Mutating a minibinder against a DUF2383 domain-containing protein

The starting design is a helical minibinder of 92 residues, modelled with its first, second and fourth helices against a DUF2383 domain-containing protein from Candidatus Avoscillospira. All structures and effects described here come from computational prediction, and none has been tested experimentally.

Target sequence: MQEDTLNLLADCSAGIKMALSTIDGILPGVQDHTLRQKLKDSVSTHHRIQDETLSMLQALGGSDKEPSAMAKSMSWLKTNTKMALGDDTTAAYLVADGCDMGVKSLCRSRNRYPAAQKEAKSIAEQLIDCEEKLSASMRPFL

Starting binder sequence: SPLKAYFRAVLDFYGRDDLDGAALLVRQLAILGRNLPRPARRRYWRKLRRKEREVRREAARTGDPDVVNDAAADIAEELFIELVALKRAAAS

Predicted structure:
């Protein structure tokens, strides 16, 4: 039970970090104000879920750290992402693809850890919902 | 390198049980090249497909996801750096 709970929370934390890193890397290249605002709104939701995830990990004696290398790679990626993206359609494609695969990955994680505590399963469901909504919000910009 | 570490994290998160992460990364790298001028885009996409085949051959040879994902991360870094260089050349 606790092993499944920790593993599910770790997967949720990794998924949140990946989503936040992708959006943070993409935002500087986004031109449309509505698209930018949808991405920012999703960042806020991801941070809220991240806070809950990290709080539960800490309470259970788990840990979750963002490596210094990851932080440095985000800076380099952001510097080059404006050149790489080119337009908002490309940004929307990247975000939607990442979200759809993220939902798949989180569903597989939830299935792999069926004995996880209901609070951890609730976090996973919130994150899946968040990713599904973000993906849907990108579709008008494809 | 930090860029390789990012690509490795993508591969590890999405492809823990199979090559779904590598396939996603290949698709995303292809999408990033969509706005290149046609000659550069064709060369870039051809190189990307060749590198994808190299990763698939390594996967078949070793069967070790860690070795495959490390190789895929190296290739993704190389392609991304080349993509940025190609885009800069097209903009000048």
């Amino acid at each position: 039970m606790q092993e499944d709970t920790l593993n599910l929370l770790a997967d949720c934390s990794a998924g949140i970090k990946m989503a936040l890193s992708t959006i943070d890397g993409i935002l500087p290249g986004v031109q449309d104000h509505t698209l930018r605002q949808k991405l920012k709104d999703s960042v806020s939701t991801h941070h809220r879920i991240q806070d809950e995830t990290l709080s539960m990990l800490q309470a259970l004696g788990g840990s979750d750290k963002e490596p210094s290398a990851m932080a440095k790679s985000m800076s380099w990626l952001k510097t080059n992402t404006k050149m790489a993206l080119g337009d908002d359609t490309t940004a929307a494609y990247l975000v939607a693809d990442g979200c759809d695969m993220g939902v798949k990955s989180l569903c597989r994680s939830r299935n792999r850890y069926p004995a996880a505590q209901k609070e951890a399963k609730s976090i996973a469901e919130q994150l899946i919902d968040c990713e599904e909504k973000l993906s849907a919000s990108m579709r008008p910009f494809l | 390198s930090p860029l390789k570490a990012y690509f490795r994290a993508v591969l590890d998160f999405y492809g823990r049980d199979d090559l779904d992460g590598a396939a996603l990364l290949v698709r995303q790298l292809a999408i990033l090249g969509r706005n290149l001028p046609r000659p550069a885009r064709r060369r870039y996409w051809r190189k990307l497909r060749r590198k994808e085949r190299e990763v698939r051959r390594e996967a078949a040879r070793t069967g070790d996801p860690d070795v495959v994902n490390d190789a895929a991360a190296d290739i993704a870094e190389e392609l991304f750096i080349e993509l940025v260089a190609l885009k800069r050349a097209a903009a000048s």

The binder's first helix lays Tyr6, Val10, Phe13 and Tyr14 across a surface that includes target Met18, Met74 and Met101. Its second helix follows the target from Met101 past Leu94 to Asp87, and its fourth covers target Trp76 to Ala84. Salt bridges link the binder to target Asp11, Asp87, Asp97, Lys104, Arg108 and Arg112. The starting design serves as the first lead, and every mutation is made in the binder.

Trial 1. L24N/R88L is predicted to be deleterious. In the second helix, Asn24 keeps the contact Leu24 makes with target Met101 but loses Asp97. In the fourth, Leu88 still meets target Met83 but cannot replace the arginine's hydrogen bond to Asn80. A polar amide probably suits the methionine less well than leucine does, though either mutation could be responsible.

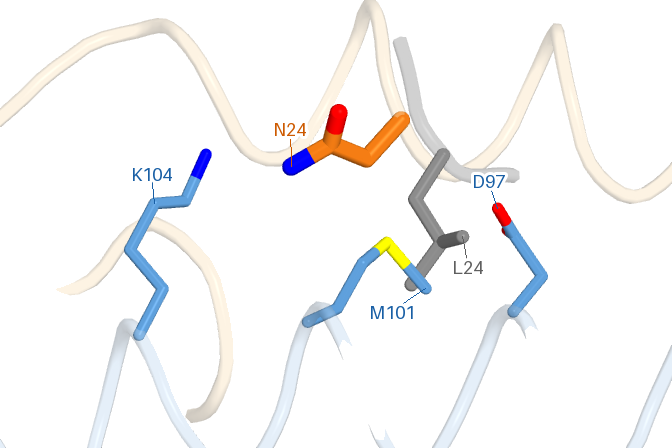
L24N beside target Asp97, Met101 and Lys104, with the old side chain in gray, the new one in orange and target residues in blue. Throughout, dashed lines are the polar contacts of just the one model drawn; the text follows the consensus of the predictions, so the two can differ.

Trial 2. Y6F leaves predicted binding unchanged and is not adopted. This first-helix ring loses contact with target Ser73 but stays against Met74 and Leu77. Its nonpolar surface appears to matter more than the hydroxyl in this design.

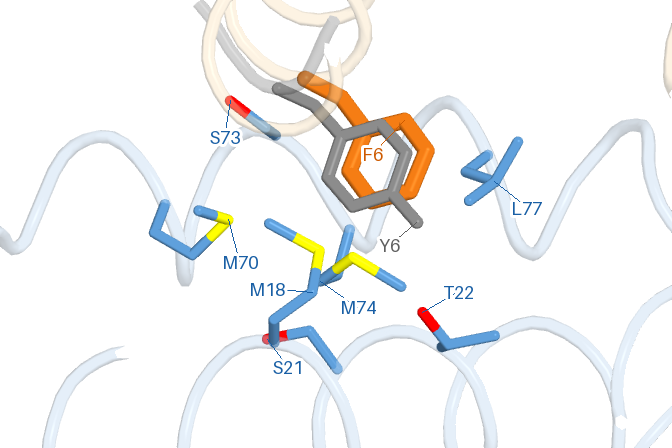
Y6F among target residues including Ser73, Met74 and Leu77.

Trial 3. R27Y/I31T gives a poorer predicted binder. Both positions lie in the second helix. Tyr27 rests against target Asp97 without the charge that lets Arg27 form a salt bridge, and Thr31 offers target Tyr93 less hydrocarbon than isoleucine does. Both are plausible costs, and this trial cannot separate them.

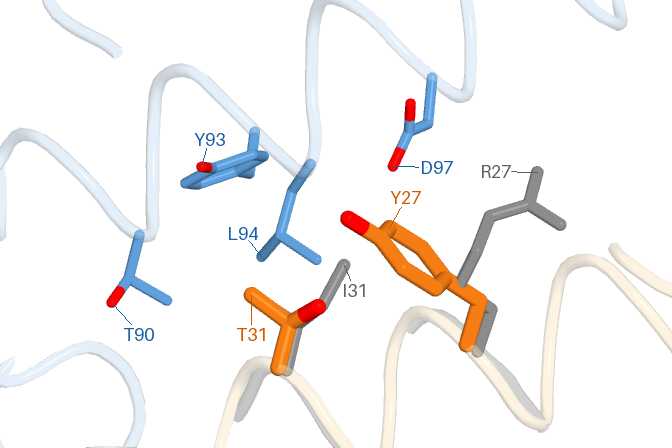
R27Y/I31T with target Thr90, Tyr93, Leu94 and Asp97.

Trial 4. D18M is predicted to be neutral, and the lead stays as it is. Asp18, in the loop after the first helix, pairs with target Arg108, whereas methionine finds no lasting partner. The salt bridge from binder Asp17 to target Arg112 also goes. These charge pairs seem to add little, perhaps because water competes for them.

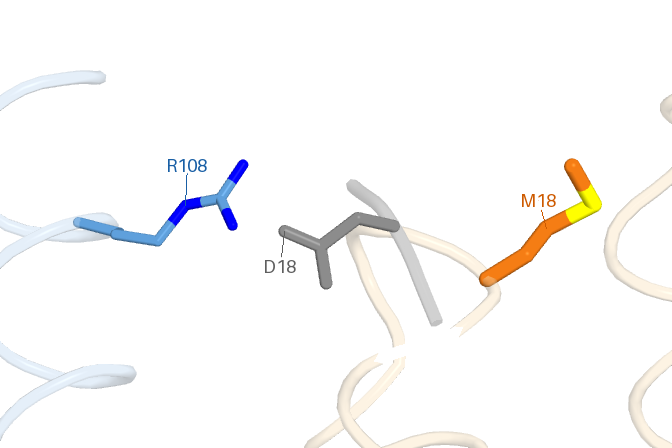
D18M near target Arg108.

Trial 5. L32Y/K87H brings a large predicted loss. In the lead, second-helix Leu32 nestles among target Ala84, Leu85 and Leu94, while fourth-helix Lys87 lies along Met83 and Ala84 and hydrogen-bonds to the Ala84 backbone. The variant cannot be placed reliably on the target, so its contacts are unknown. Tyrosine may crowd the leucine's site, or histidine may lack the lysine's reach.

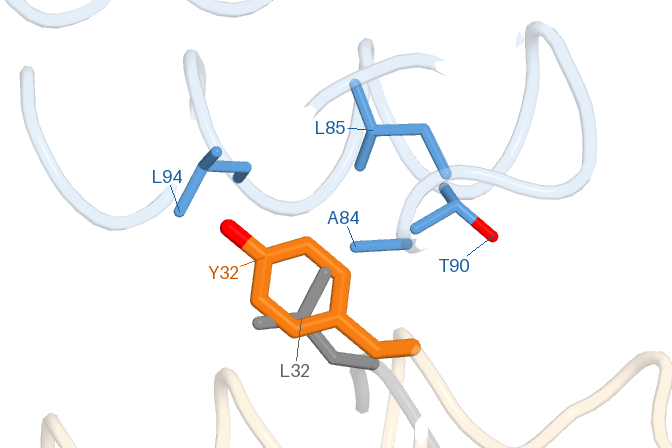
L32Y with target Ala84, Leu85, Thr90 and Leu94.

Trial 6. R16S is predicted to be harmless, but is not carried forward. Arg16, late in the first helix, forms a salt bridge with target Asp11 while sitting near the like charge of Arg112. Serine stays clear of the target, so losing an attraction and a repulsion together may roughly balance out.

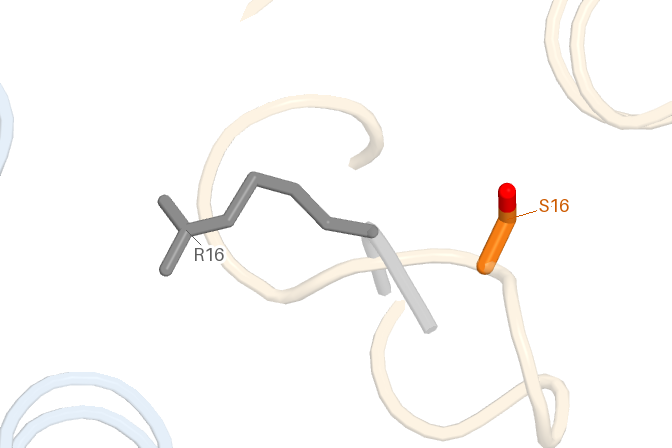
R16S with the old binder laid onto the new pose and no target residue near enough to draw.

Trial 7. With L32H/L83D, predicted binding is greatly reduced. No dependable model of the complex emerges. Histidine puts a polar ring where Leu32 meets target Ala84, Leu85 and Leu94. Fourth-helix Leu83 only grazes target Ala84, but aspartate could unsettle the binder's own helix. The parallel with trial 5 suggests Leu32 matters, although neither trial changes it alone.

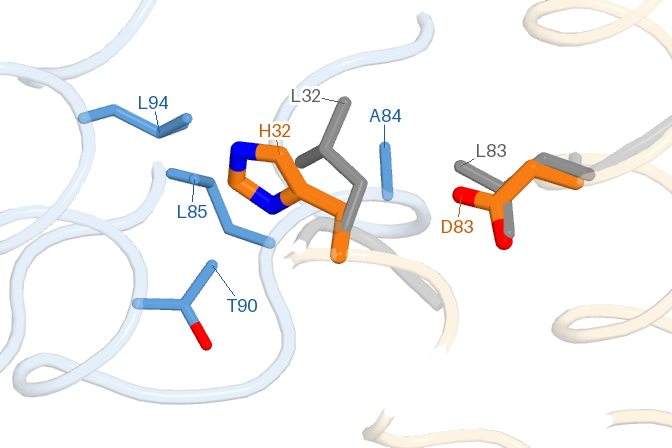
L32H/L83D laid onto the earlier design's pose, beside target Ala84, Leu85, Thr90 and Leu94.

Trial 8. V84S/K87P is predicted to be harmful. Val84's contact with target Asn80 disappears, as do Lys87's contacts with Met83 and Ala84, and binder Arg88 also lets go. Serine is small and polar, and proline lacks the backbone NH that a helix needs, so together they probably loosen this end of the fourth helix.

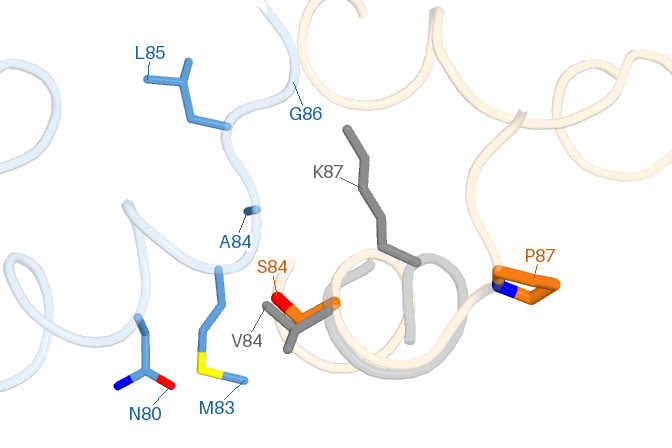
V84S/K87P facing target Asn80, Met83 and Ala84.

Trial 9. L3V/R27A reduces predicted binding. Near the binder's N-terminus, Val3 still touches target Trp76, as leucine does, while Ala27 gives up the salt bridge to target Asp97. Several hydrogen bonds elsewhere also lapse. As in trial 3, removing Arg27 accompanies a setback, but the shorter side chain at position 3 may share the blame.

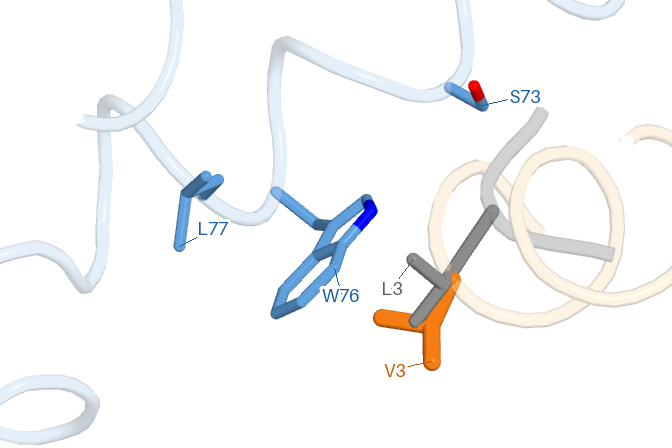
L3V with target Ser73, Trp76 and Leu77.

Trial 10. F80N is a predicted loss. Phe80, in the fourth helix, spans target Trp76, Leu77 and Ala84, while asparagine merely brushes Trp76. Binder Tyr6 and Leu32 also lose contact with target Met74 and Leu85, respectively. This single mutation suggests that the patch needs a large nonpolar side chain.

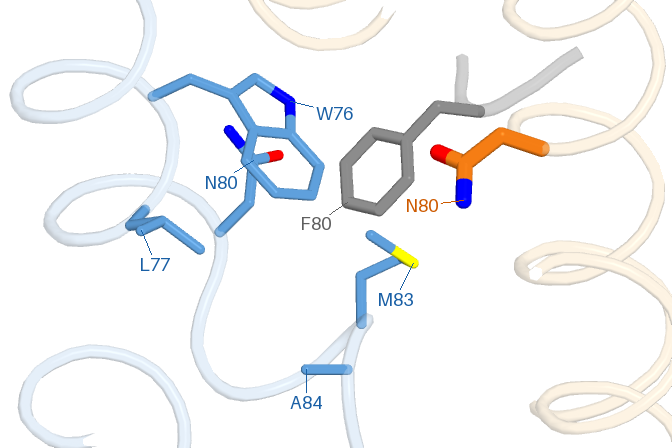
F80N beside target Trp76, Leu77 and Ala84.

Trial 11. V84L is predicted to be beneficial and becomes the current lead. Leucine keeps valine's contact with target Asn80 and extends to Ala84, although binder Pro2 loses a backbone hydrogen bond to target Ser73. The longer side chain probably fills the space next to binder Phe80 better, and leucine also favors a helix more than valine does.

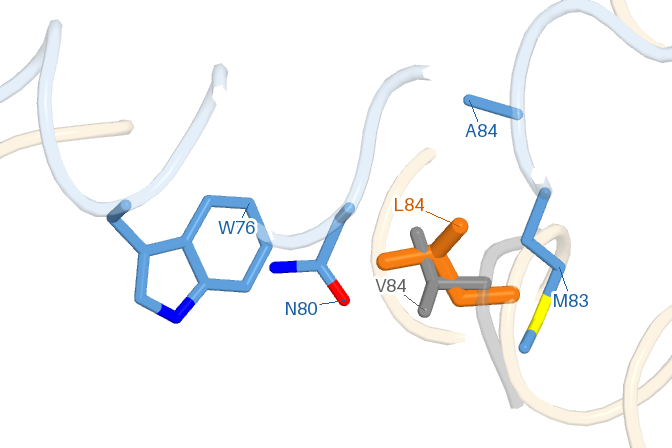
V84L with target Trp76, Asn80, Met83 and Ala84.

Trial 12. R16W, added to the V84L lead, is predicted to be deleterious. Here Arg16 pairs with target Asp11 and lies near the like charge of Lys65, while tryptophan makes no persistent contact. Serine also gave up that salt bridge, without penalty, in the earlier lead, so the contacts do not explain the result. An exposed, bulky ring may itself be unfavorable.

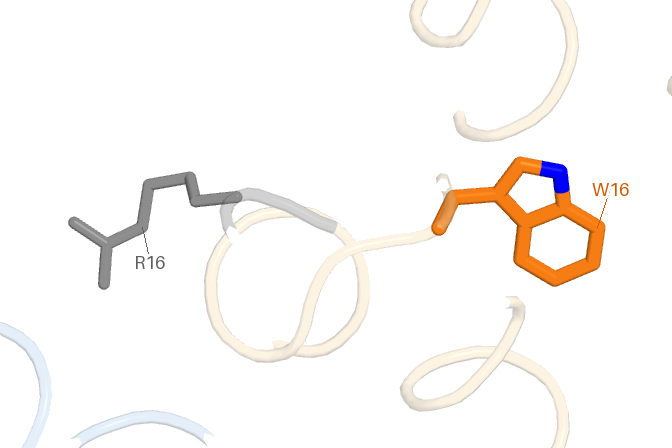
R16W with the old binder laid onto the new pose and no target residue within drawing range.

Trial 13. A5E/Y14F yields a better predicted binder, and both mutations join V84L in the current lead. In the first helix, position 5 only skims target Ala69 before and after, and Phe14 lies against target Met101 and Ser105 just as Tyr14 does in the V84L design. The contacts offer no clear cause. Removing a partly buried hydroxyl could help, as could a soluble glutamate near the start of a helix, but neither is tested alone.

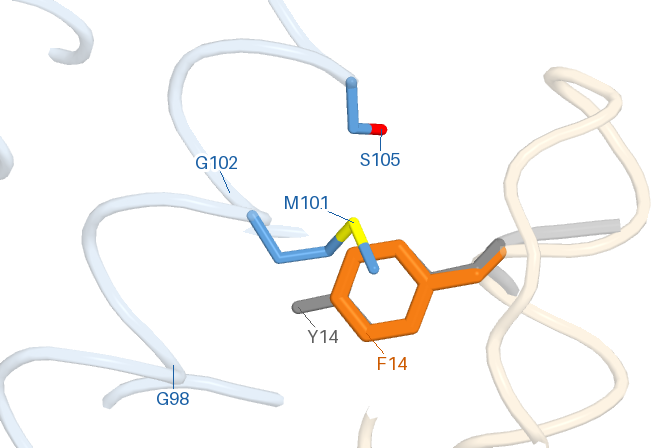
Y14F beside target Gly98, Met101, Gly102 and Ser105.

Trial 14. With V67E, predicted binding is unchanged, and the lead keeps valine. Neither side chain engages the target from this fourth-helix position, which probably explains why an added charge is tolerated.

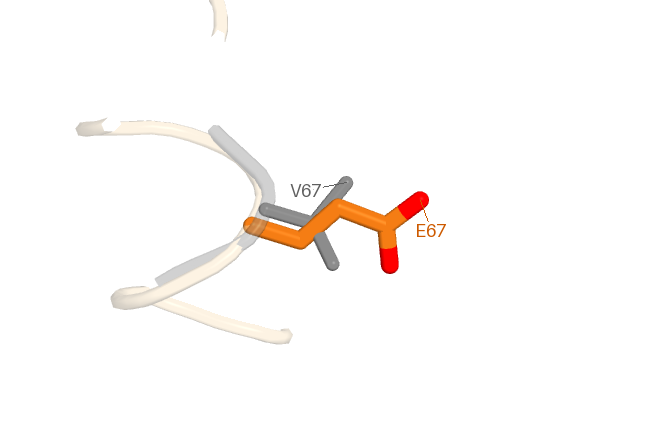
V67E, with no target residue close enough to show.

Trial 15. I31L/R34M is predicted to be strongly harmful. In the second helix, Leu31 keeps target Tyr93 but loses Ile31's contact with Thr90. Met34 retains nothing of Arg34's salt bridge to target Asp87, hydrogen bond to Thr90 or contact with Thr89. Binder Leu32 also leaves target Leu94. Losing the arginine's polar network looks the likelier cause, but the altered shape at position 31 may contribute.

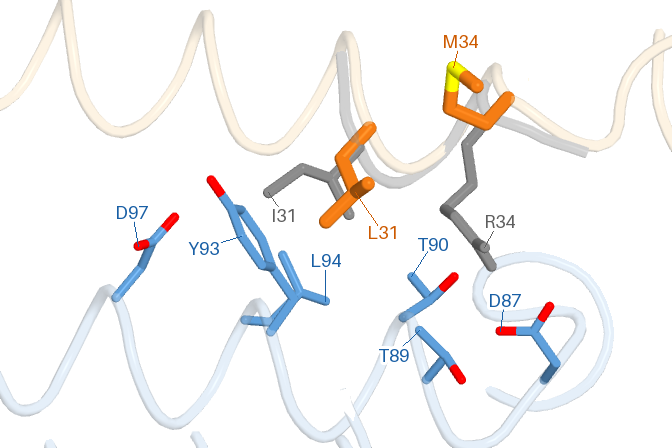
I31L/R34M with target Asp87, Thr89, Thr90 and Tyr93.

Trial 16. F14K/Q28K makes a much poorer predicted binder. The variant's position on the target is too uncertain to read contacts from. In the lead, Phe14 covers target Met101 and Ser105, and second-helix Gln28 lies against target Leu94 and hydrogen-bonds to its backbone. Either lysine could place a charge in a sheltered site with no acidic partner.

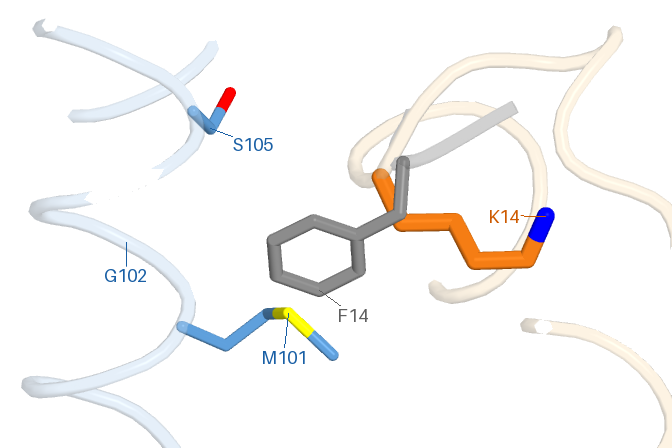
F14K laid onto the earlier design's pose, near target Met101, Gly102 and Ser105.

Trial 17. D18T/Q28N is predicted to be neutral and is not kept. Thr18 scarcely reaches target Arg108, and binder Asp17 takes over the salt bridge while losing its hold on target Ser105. Asn28 stays against target Leu94 without the backbone hydrogen bond. That bond seems dispensable here, and Asp18 again appears replaceable.

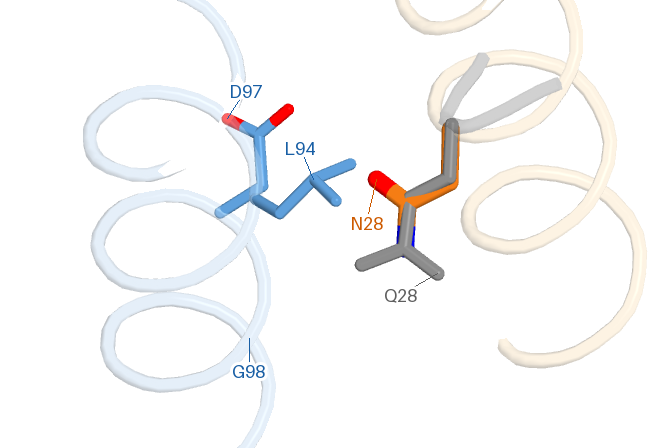
Q28N with target Leu94, Asp97 and Gly98.

The best design overall is A5E/Y14F/V84L. It is a far better predicted binder than the start, and its interface is modelled with confidence.

Final binder sequence: SPLKEYFRAVLDFFGRDDLDGAALLVRQLAILGRNLPRPARRRYWRKLRRKEREVRREAARTGDPDVVNDAAADIAEELFIELLALKRAAAS

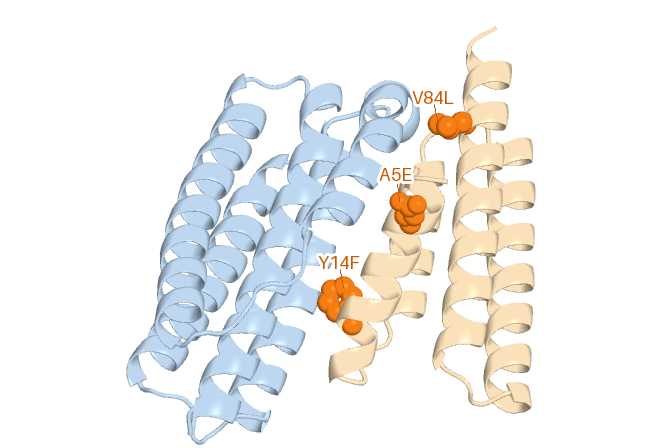
The whole final complex, with the target in pale blue, the binder in pale orange and side chains that differ from the start as orange spheres.

The predictions favor a binder that covers this target's nonpolar patches with well-fitted hydrophobic side chains. The clearest evidence is at binder Phe80 and Leu84, which in the final model cover target Trp76, Leu77, Asn80 and Ala84. Position 6 accepts either tyrosine or phenylalanine against target Met74. Paired mutations point, less directly, to phenylalanine at 14 and leucine at 24 over target Met101, isoleucine at 31 against Tyr93, and leucine at 32 against Leu85 and Leu94.

Among polar contacts, the predictions favor keeping binder Arg34 opposite target Asp87 and Thr90, Arg27 opposite Asp97, and Lys87 at the Ala84 backbone, though none is tested in isolation. An uncharged amide suits position 28. Positions 18 and 67 are tolerant, and 16 accepts serine but appears to dislike tryptophan. The modelled results argue against polar or charged groups on the hydrophobic patches, rings in place of Leu32, and proline within the fourth helix.